Editing a nanobody against a Kandleria flavodoxin domain-containing protein

The starting design is a nanobody that sits with all three of its binding loops, CDR1 to CDR3, against a flavodoxin domain-containing protein from Kandleria. Every structure and every effect of an edit described here is predicted by computer, not measured.

Target sequence: MNIAVVNLGKSHQIKTLADDMARQARTYMREAADFSSTEHADLLLVGFDTRFFNKKREREVFSFLSRLNREHINNVALFSVYSHSNKMMKHVVSYCQKQDLPLLRDLYSVQVSFSKELPPSVLQGGRVYVDDMVNIVNNYY

Starting nanobody: QLQLVESGGGLVQAGGSMRLSCAASRNFFFFSMGWHRQAPGKQRELVAKIRFEDTDYADSVKGRFTISRDNTKNTVYLQMNSLKVEDTAVYYCAARISDLKDPYWGQGTQVTVSS

The two are predicted to dock like this:
């Protein structure tokens, strides 16, 4: 199974979560520029962060997602951390649906403090989420 | 998918105690797990929820009900003490990752509190 983890967020918290999830999946955390739209993935995990709703940040996430299609990406899983509003995740899910991207039903989104390190439970939750998504993809194929 | 099976409901006298269990078909650690109840003629209401170390309770049950989980058994519990007739309802286990998606629901277990 080809698994990719792409982090679109900027905070230390999302970078730590994405890196830990990538290690769980036996791969590396990648940035948008390091992921080719023609690259094959059975599971693509896409992460982002948000404090307050921000249209510019949202458009950056949409720009990455617009490069994806079903010919190369079999499943997309979303994860995020937020402090004040989870509105961007709602819009990203809507966008994935409108673009007919192969979005898995369960996403991993957690309210956090951006002034503190992530609690160990949030990291552990991310590892379990990765394993669960891998199992779902394996059971489909 | 995630399947949830409730157990432990039944008949209890007012002032009594009862413990409900909800067994999940797979690891639920990253889910927000909760109990909801629906009394006859009423809408389903949240009773208690737990995610990681955070718990939250409806005002009507604070101090009487305790939600807990055993991650090694993939099981969530609702300990109900000092039961009142008003607690009579079908109790449903729910699992939700996000407010953006419908929860997974169990089939429910009846709790009847007699005076």
């Amino acid at each position: 199974m080809n698994i990719a983890v792409v982090n679109l967020g900027k905070s230390h918290q999302i970078k730590t979560l994405a890196d830990d999830m990538a290690r769980q999946a036996r791969t590396y955390m990648r940035e948008a520029a390091d992921f080719s739209s023609t690259e094959h993935a059975d599971l693509l995990l896409v992460g982002f962060d948000t404090r307050f709703f921000n249209k510019k940040r949202e458009r950056e996430v949409f720009s990455f997602l617009s490069r994806l299609n079903r010919e190369h990406i079999n499943n997309v899983a979303l994860f995020s951390v937020y402090s004040h509003s989870n509105k961007m995740m709602k819009h990203v899910v809507s966008y994935c649906q409108k673009q007919d991207l192969p979005l898995l039903r369960d996403l991993y989104s957690v309210q956090v403090s951006f002034s503190k390190e992530l609690p160990p439970s949030v990291l552990q939750g991310g590892r379990v989420y990765v394993d669960d998504m891998v199992n779902i993809v394996n059971n489909y194929y | 998918q995630l399947q949830l099976v409730e157990s432990g409901g039944g008949l209890v006298q007012a002032g009594g105690s009862m413990r409900l269990s909800c067994a999940a078909s797979r690891n639920f650690f990253f889910f927000s797990m909760g109990w909801h109840r629906q009394a006859p003629g009423k809408q389903r209401e949240l009773v208690a929820k737990i995610r990681f170390e955070d718990t939250d309770y409806a005002d009507s049950v604070k101090g009487r009900f305790t939600i807990s989980r055993d991650n090694t058994k993939n099981t969530v519990y609702l300990q109900m003490n000092s039961l009142k007739v008003e607690d009579t309802a079908v109790y449903y286990c729910a699992a939700r990752i996000s407010d953006l998606k419908d929860p997974y629901w169990g089939q429910g277990t009846q709790v009847t509190v007699s005076s």

Residues are numbered sequentially along each chain, not by an antibody scheme. CDR1 lies along the target helix that carries S121 to D132. CDR2 meets the target strand from Y108 to V110, while CDR3 covers the preceding loop, R105 to L107, and reaches target M89 and K90. Each step makes one edit to the template, the best nanobody so far.

What does R26→N do in CDR1, where the arginine forms salt bridges with target D106 and D132? Computed binding goes down sharply, and the nanobody can no longer be placed reliably. A short, neutral asparagine probably cannot stand in for a long, positive side chain beside these acids.

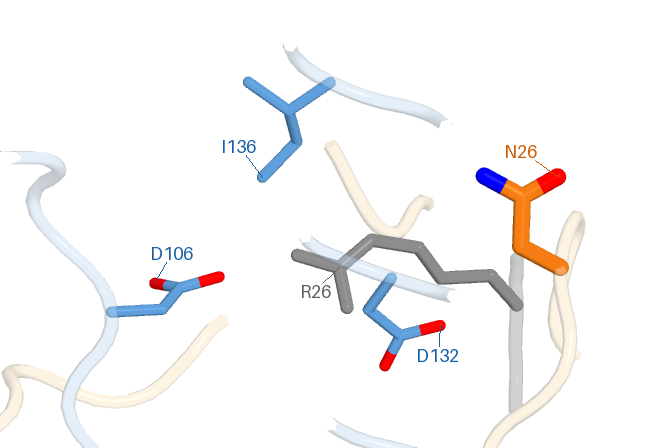
R26→N near target D106 and D132, with the old side chain gray, the new one orange and target residues blue. Throughout, dashed lines are the polar contacts of just the one model drawn; the text follows the consensus of the predictions, so the two can differ.

Binder F30, also in CDR1, rests against target Y108, G125, V128, Y129 and D132, so how does F30→Y fare? It gives a better predicted binder, which becomes the template. The ring keeps those contacts and adds a hydrogen bond to D132, the likely source of the gain.

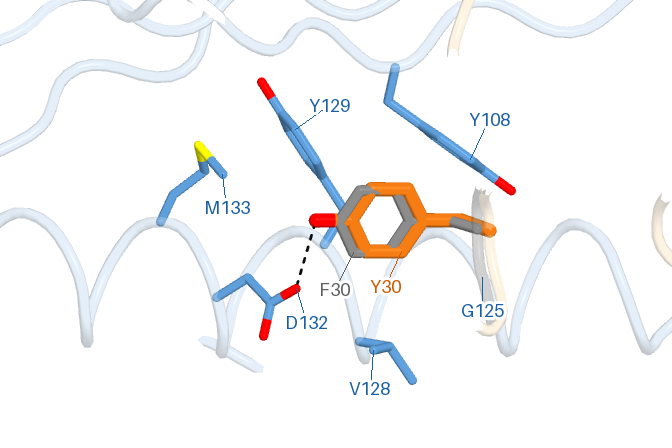
F30→Y among target Y108, G125, V128, Y129 and D132.

What follows from F52→L in CDR2, where the ring touches target Y108, S121 and V122? The edit is expected to hurt badly. No dependable arrangement of the complex emerges, perhaps because leucine lacks the broad, flat surface needed to span strand and helix.

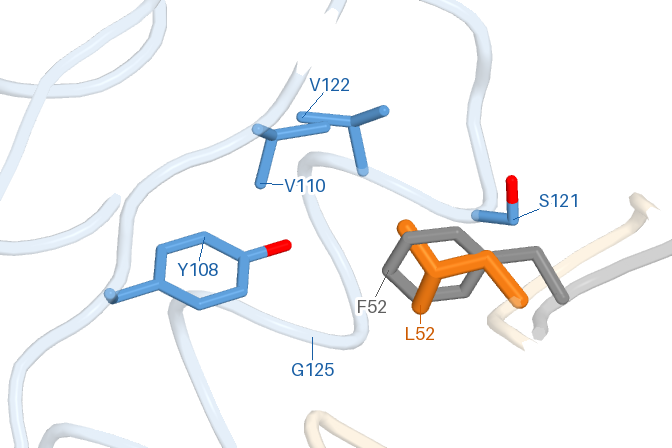
F52→L beside target Y108, V110, S121 and V122.

How does F29→S fare, replacing a CDR1 ring that lies over target S121, Q124, G125 and V128? Computed binding stays about level, and the template is unchanged. Serine only grazes V128, which suggests that the ring contributes less than its many contacts imply.

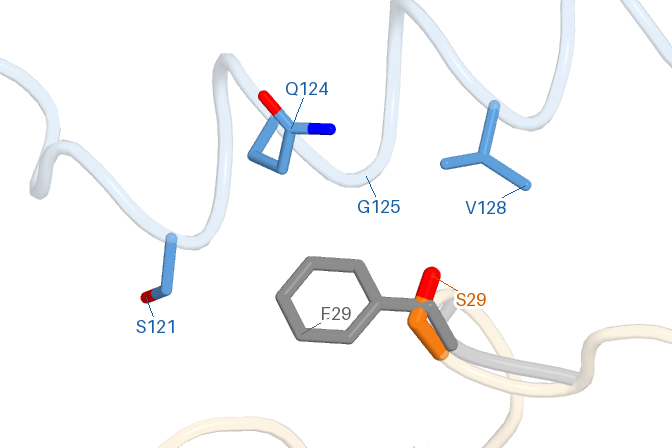
F29→S beside target S121, Q124, G125 and V128.

In CDR2, R51 hydrogen-bonds to the backbone of target S109, so what comes of R51→F? The result is a much poorer predicted binder, with no trustworthy placement on the target. A phenylalanine side chain cannot donate that bond, which may account for the loss.

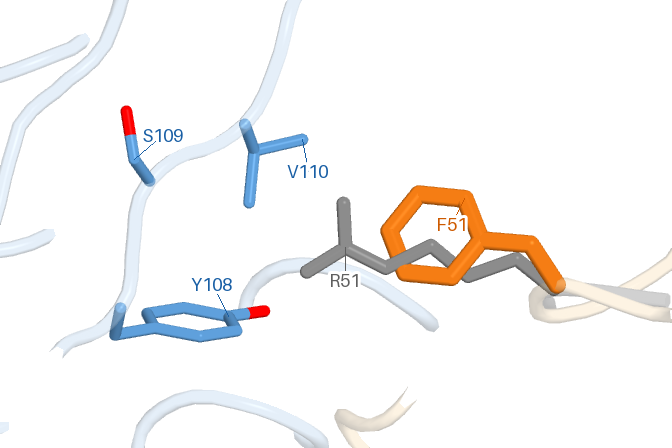
R51→F near target Y108, S109 and V110.

What about F29→H, at the ring that covers the target helix from S121 to V128? Computed binding goes down. Histidine keeps Q124 and V128 but loses S121 and G125. Serine gives up more without penalty, so lost contacts alone do not explain this result.

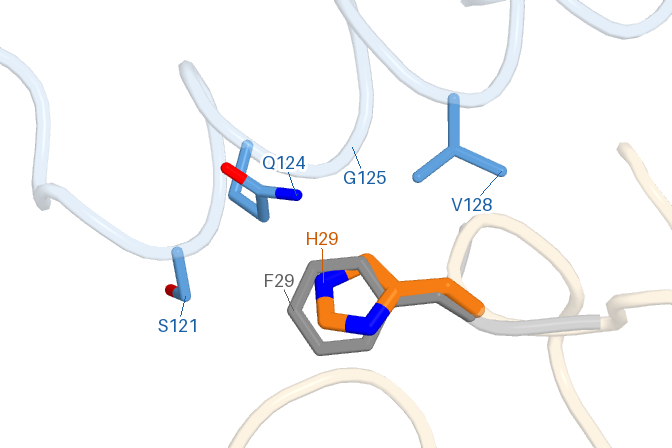
F29→H beside target S121, Q124, G125 and V128.

In CDR3, I97 leans on target D106, so what does I97→T do? It is expected to help and is carried into the template. Threonine still touches D106 and adds a hydrogen bond to the backbone of target L107. Its small, branched shape with a hydroxyl seems suited to a loop with an accessible backbone.

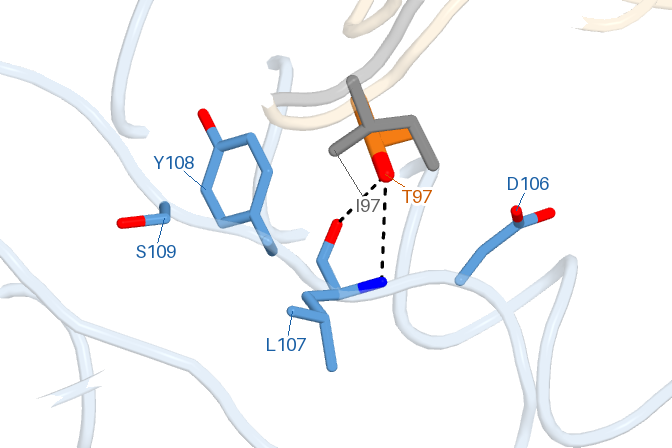
I97→T beside target D106 and L107.

With binder T97 in place, how does R51→F fare at the arginine bonded to the backbone of target S109? This is a poorer predicted binder than the template. The new ring touches target V110, while binder F52 trades target V122 for G125. The added nonpolar contact apparently does not repay the lost hydrogen bond.

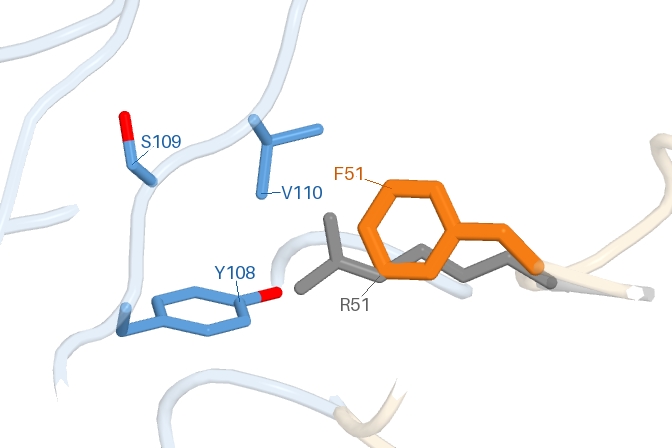
R51→F with target Y108, S109 and V110.

What happens with Y30→L, where the tyrosine nestles between target Y108 and the helix and hydrogen-bonds to D132? Computed binding goes down steeply, and the nanobody's position becomes uncertain. Leucine has neither the ring nor the hydroxyl, so hydrophobic character alone is probably not enough here.

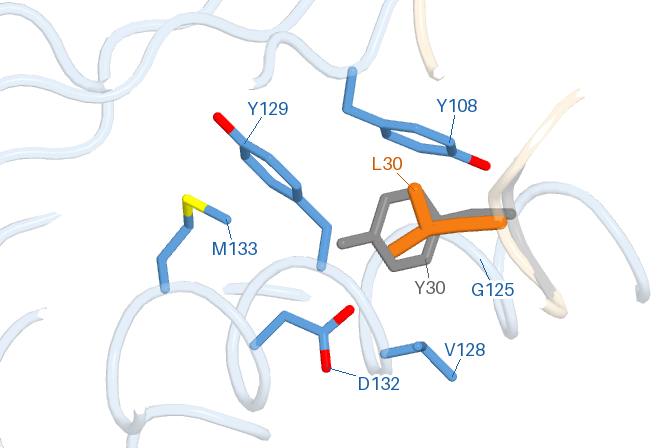
Y30→L among target Y108, G125, V128, Y129 and D132.

What does R51→N do, putting an amide in place of the arginine that reaches the backbone of target S109? It is expected to hurt. Asparagine makes no consistent contact with the target. It can donate hydrogen bonds, but is probably too short to reach the strand.

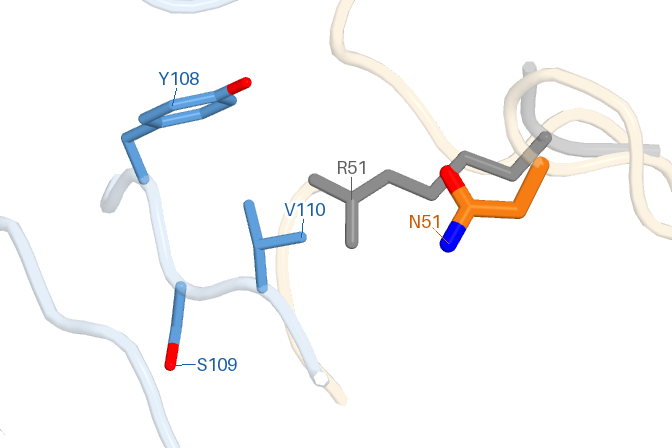
R51→N near target Y108, S109 and V110.

And how does R51→S fare, offering a hydroxyl at the same position opposite target S109? Computed binding goes down. Serine finds no lasting partner, binder F52 loses target V122, and binder E53 loses a hydrogen bond to target S121. The arginine may therefore help position its CDR2 neighbours, although asparagine does not cause these extra losses.

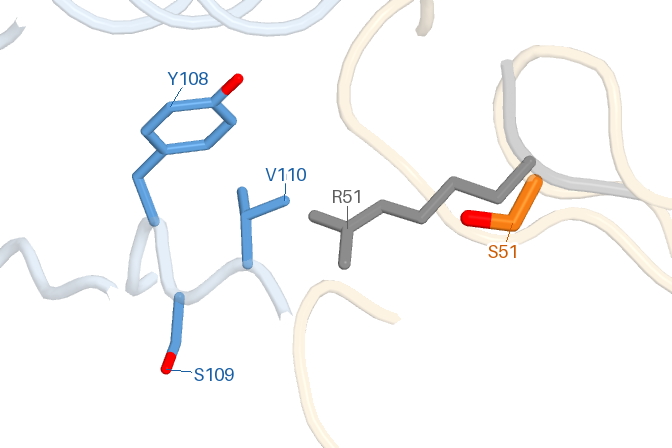
R51→S near target Y108, S109 and V110.

Binder T97 touches target D106 and bonds to the L107 backbone, so what comes of T97→F? The variant is a poorer predicted binder. The ring contacts both residues but forfeits the hydrogen bond, and binder Y104 no longer packs against D106. A well-placed polar group appears to matter more here than bulk.

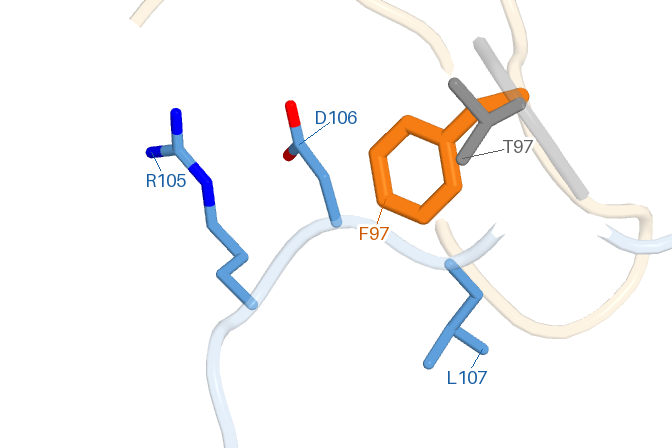
T97→F beside target R105, D106 and L107.

What is the effect of F31→H in CDR1, where the phenylalanine only brushes target D106? The edit is expected to hurt. Histidine has no stable target contact, and binder N27 loses its contact with target V128. F31 may support the shape of its own loop, which would let it matter with little direct contact.

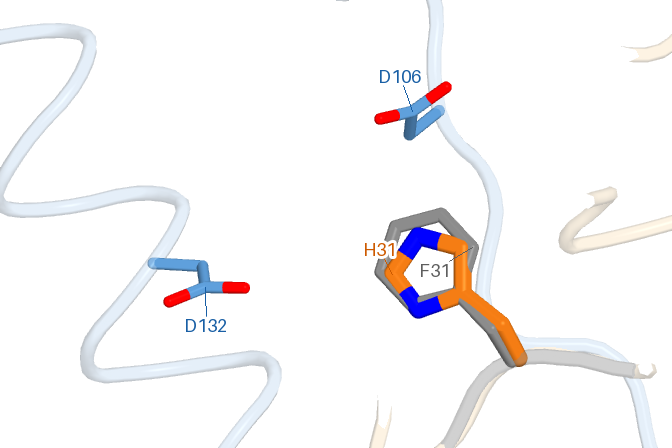
F31→H near target D106 and D132.

In the current template, binder R26 forms a salt bridge with target D132, so what does R26→K do? Computed binding goes up, and this variant becomes the template. Lysine keeps the salt bridge and also packs against D132. It preserves the charge that asparagine lacks, and its slimmer tip may fit more closely than arginine's.

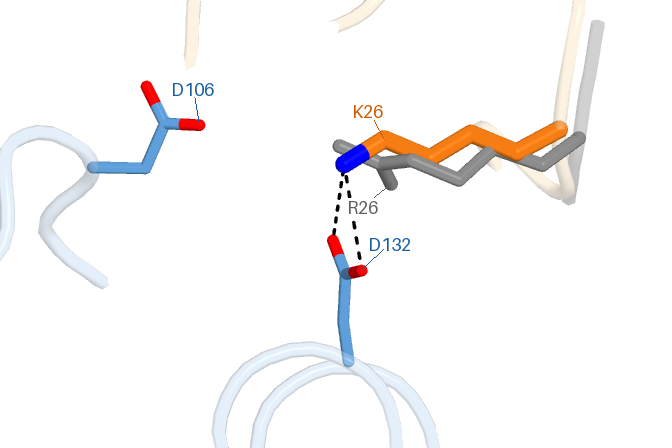
R26→K near target D106 and D132.

How does Y104→N fare in CDR3, where the tyrosine both lies against and hydrogen-bonds to target R105 and D106? It makes a poorer predicted binder. Asparagine retains only a hydrogen bond to R105. Binder D102 also loses its backbone hydrogen bond to R105, and binder K26 its packing against target D132, suggesting that the ring steadies a wider patch.

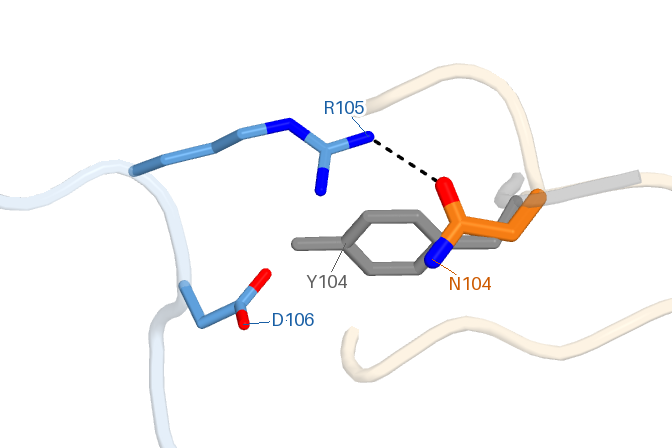
Y104→N beside target R105 and D106.

What comes of Y30→T, at the tyrosine that spans target Y108 and the helix and bonds to D132? Computed binding goes down. Threonine hydrogen-bonds to the backbone of target G125 and touches G125 and V128, but no longer reaches Y108, Y129 or D132. Binder S98 and K101 gain contact with target L107, while binder K26 loses both its packing and its salt bridge with D132. The nanobody seems to shift around the smaller side chain, losing more than it gains.

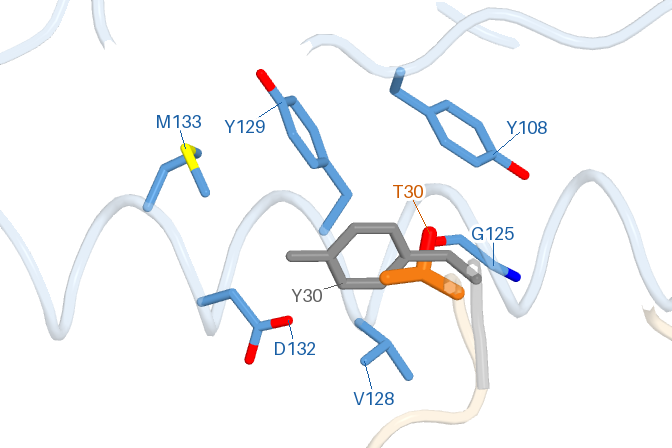
Y30→T among target Y108, G125, V128, Y129 and D132.

The best design overall carries F30→Y, I97→T and R26→K. It is a far better predicted binder than the start, and its interface is modelled with confidence.

Final nanobody: QLQLVESGGGLVQAGGSMRLSCAASKNFFYFSMGWHRQAPGKQRELVAKIRFEDTDYADSVKGRFTISRDNTKNTVYLQMNSLKVEDTAVYYCAARTSDLKDPYWGQGTQVTVSS

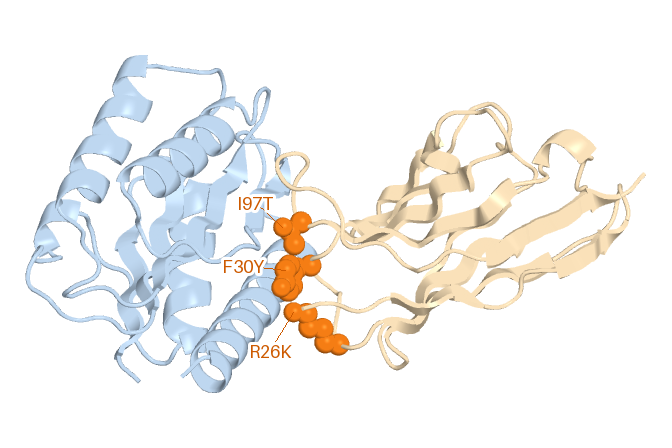
The final complex, with the target pale blue, the binder pale orange and the side chains that differ from the start as orange spheres.

Along the target helix, the predictions favor a binder that engages D132 from two positions: a positive side chain at 26, with lysine preferred, and tyrosine at 30, whose ring also packs between helix and strand. At the strand, they favor arginine at binder position 51 to reach the backbone of target S109, with phenylalanine beside it at 52. Against the target loop, they favor threonine at binder position 97, bonding to the L107 backbone, and tyrosine at 104, covering target R105 and D106.

The predictions argue against asparagine at binder position 26, non-aromatic replacements at 30, 52 or 104, shorter polar groups or phenylalanine at 51, and a bulky ring at 97. Histidine is disfavored at both 29 and 31. Contacts alone are an incomplete guide: binder F29 covers much of the helix patch yet can give way to serine, while binder F31 hardly meets the target and appears worth keeping.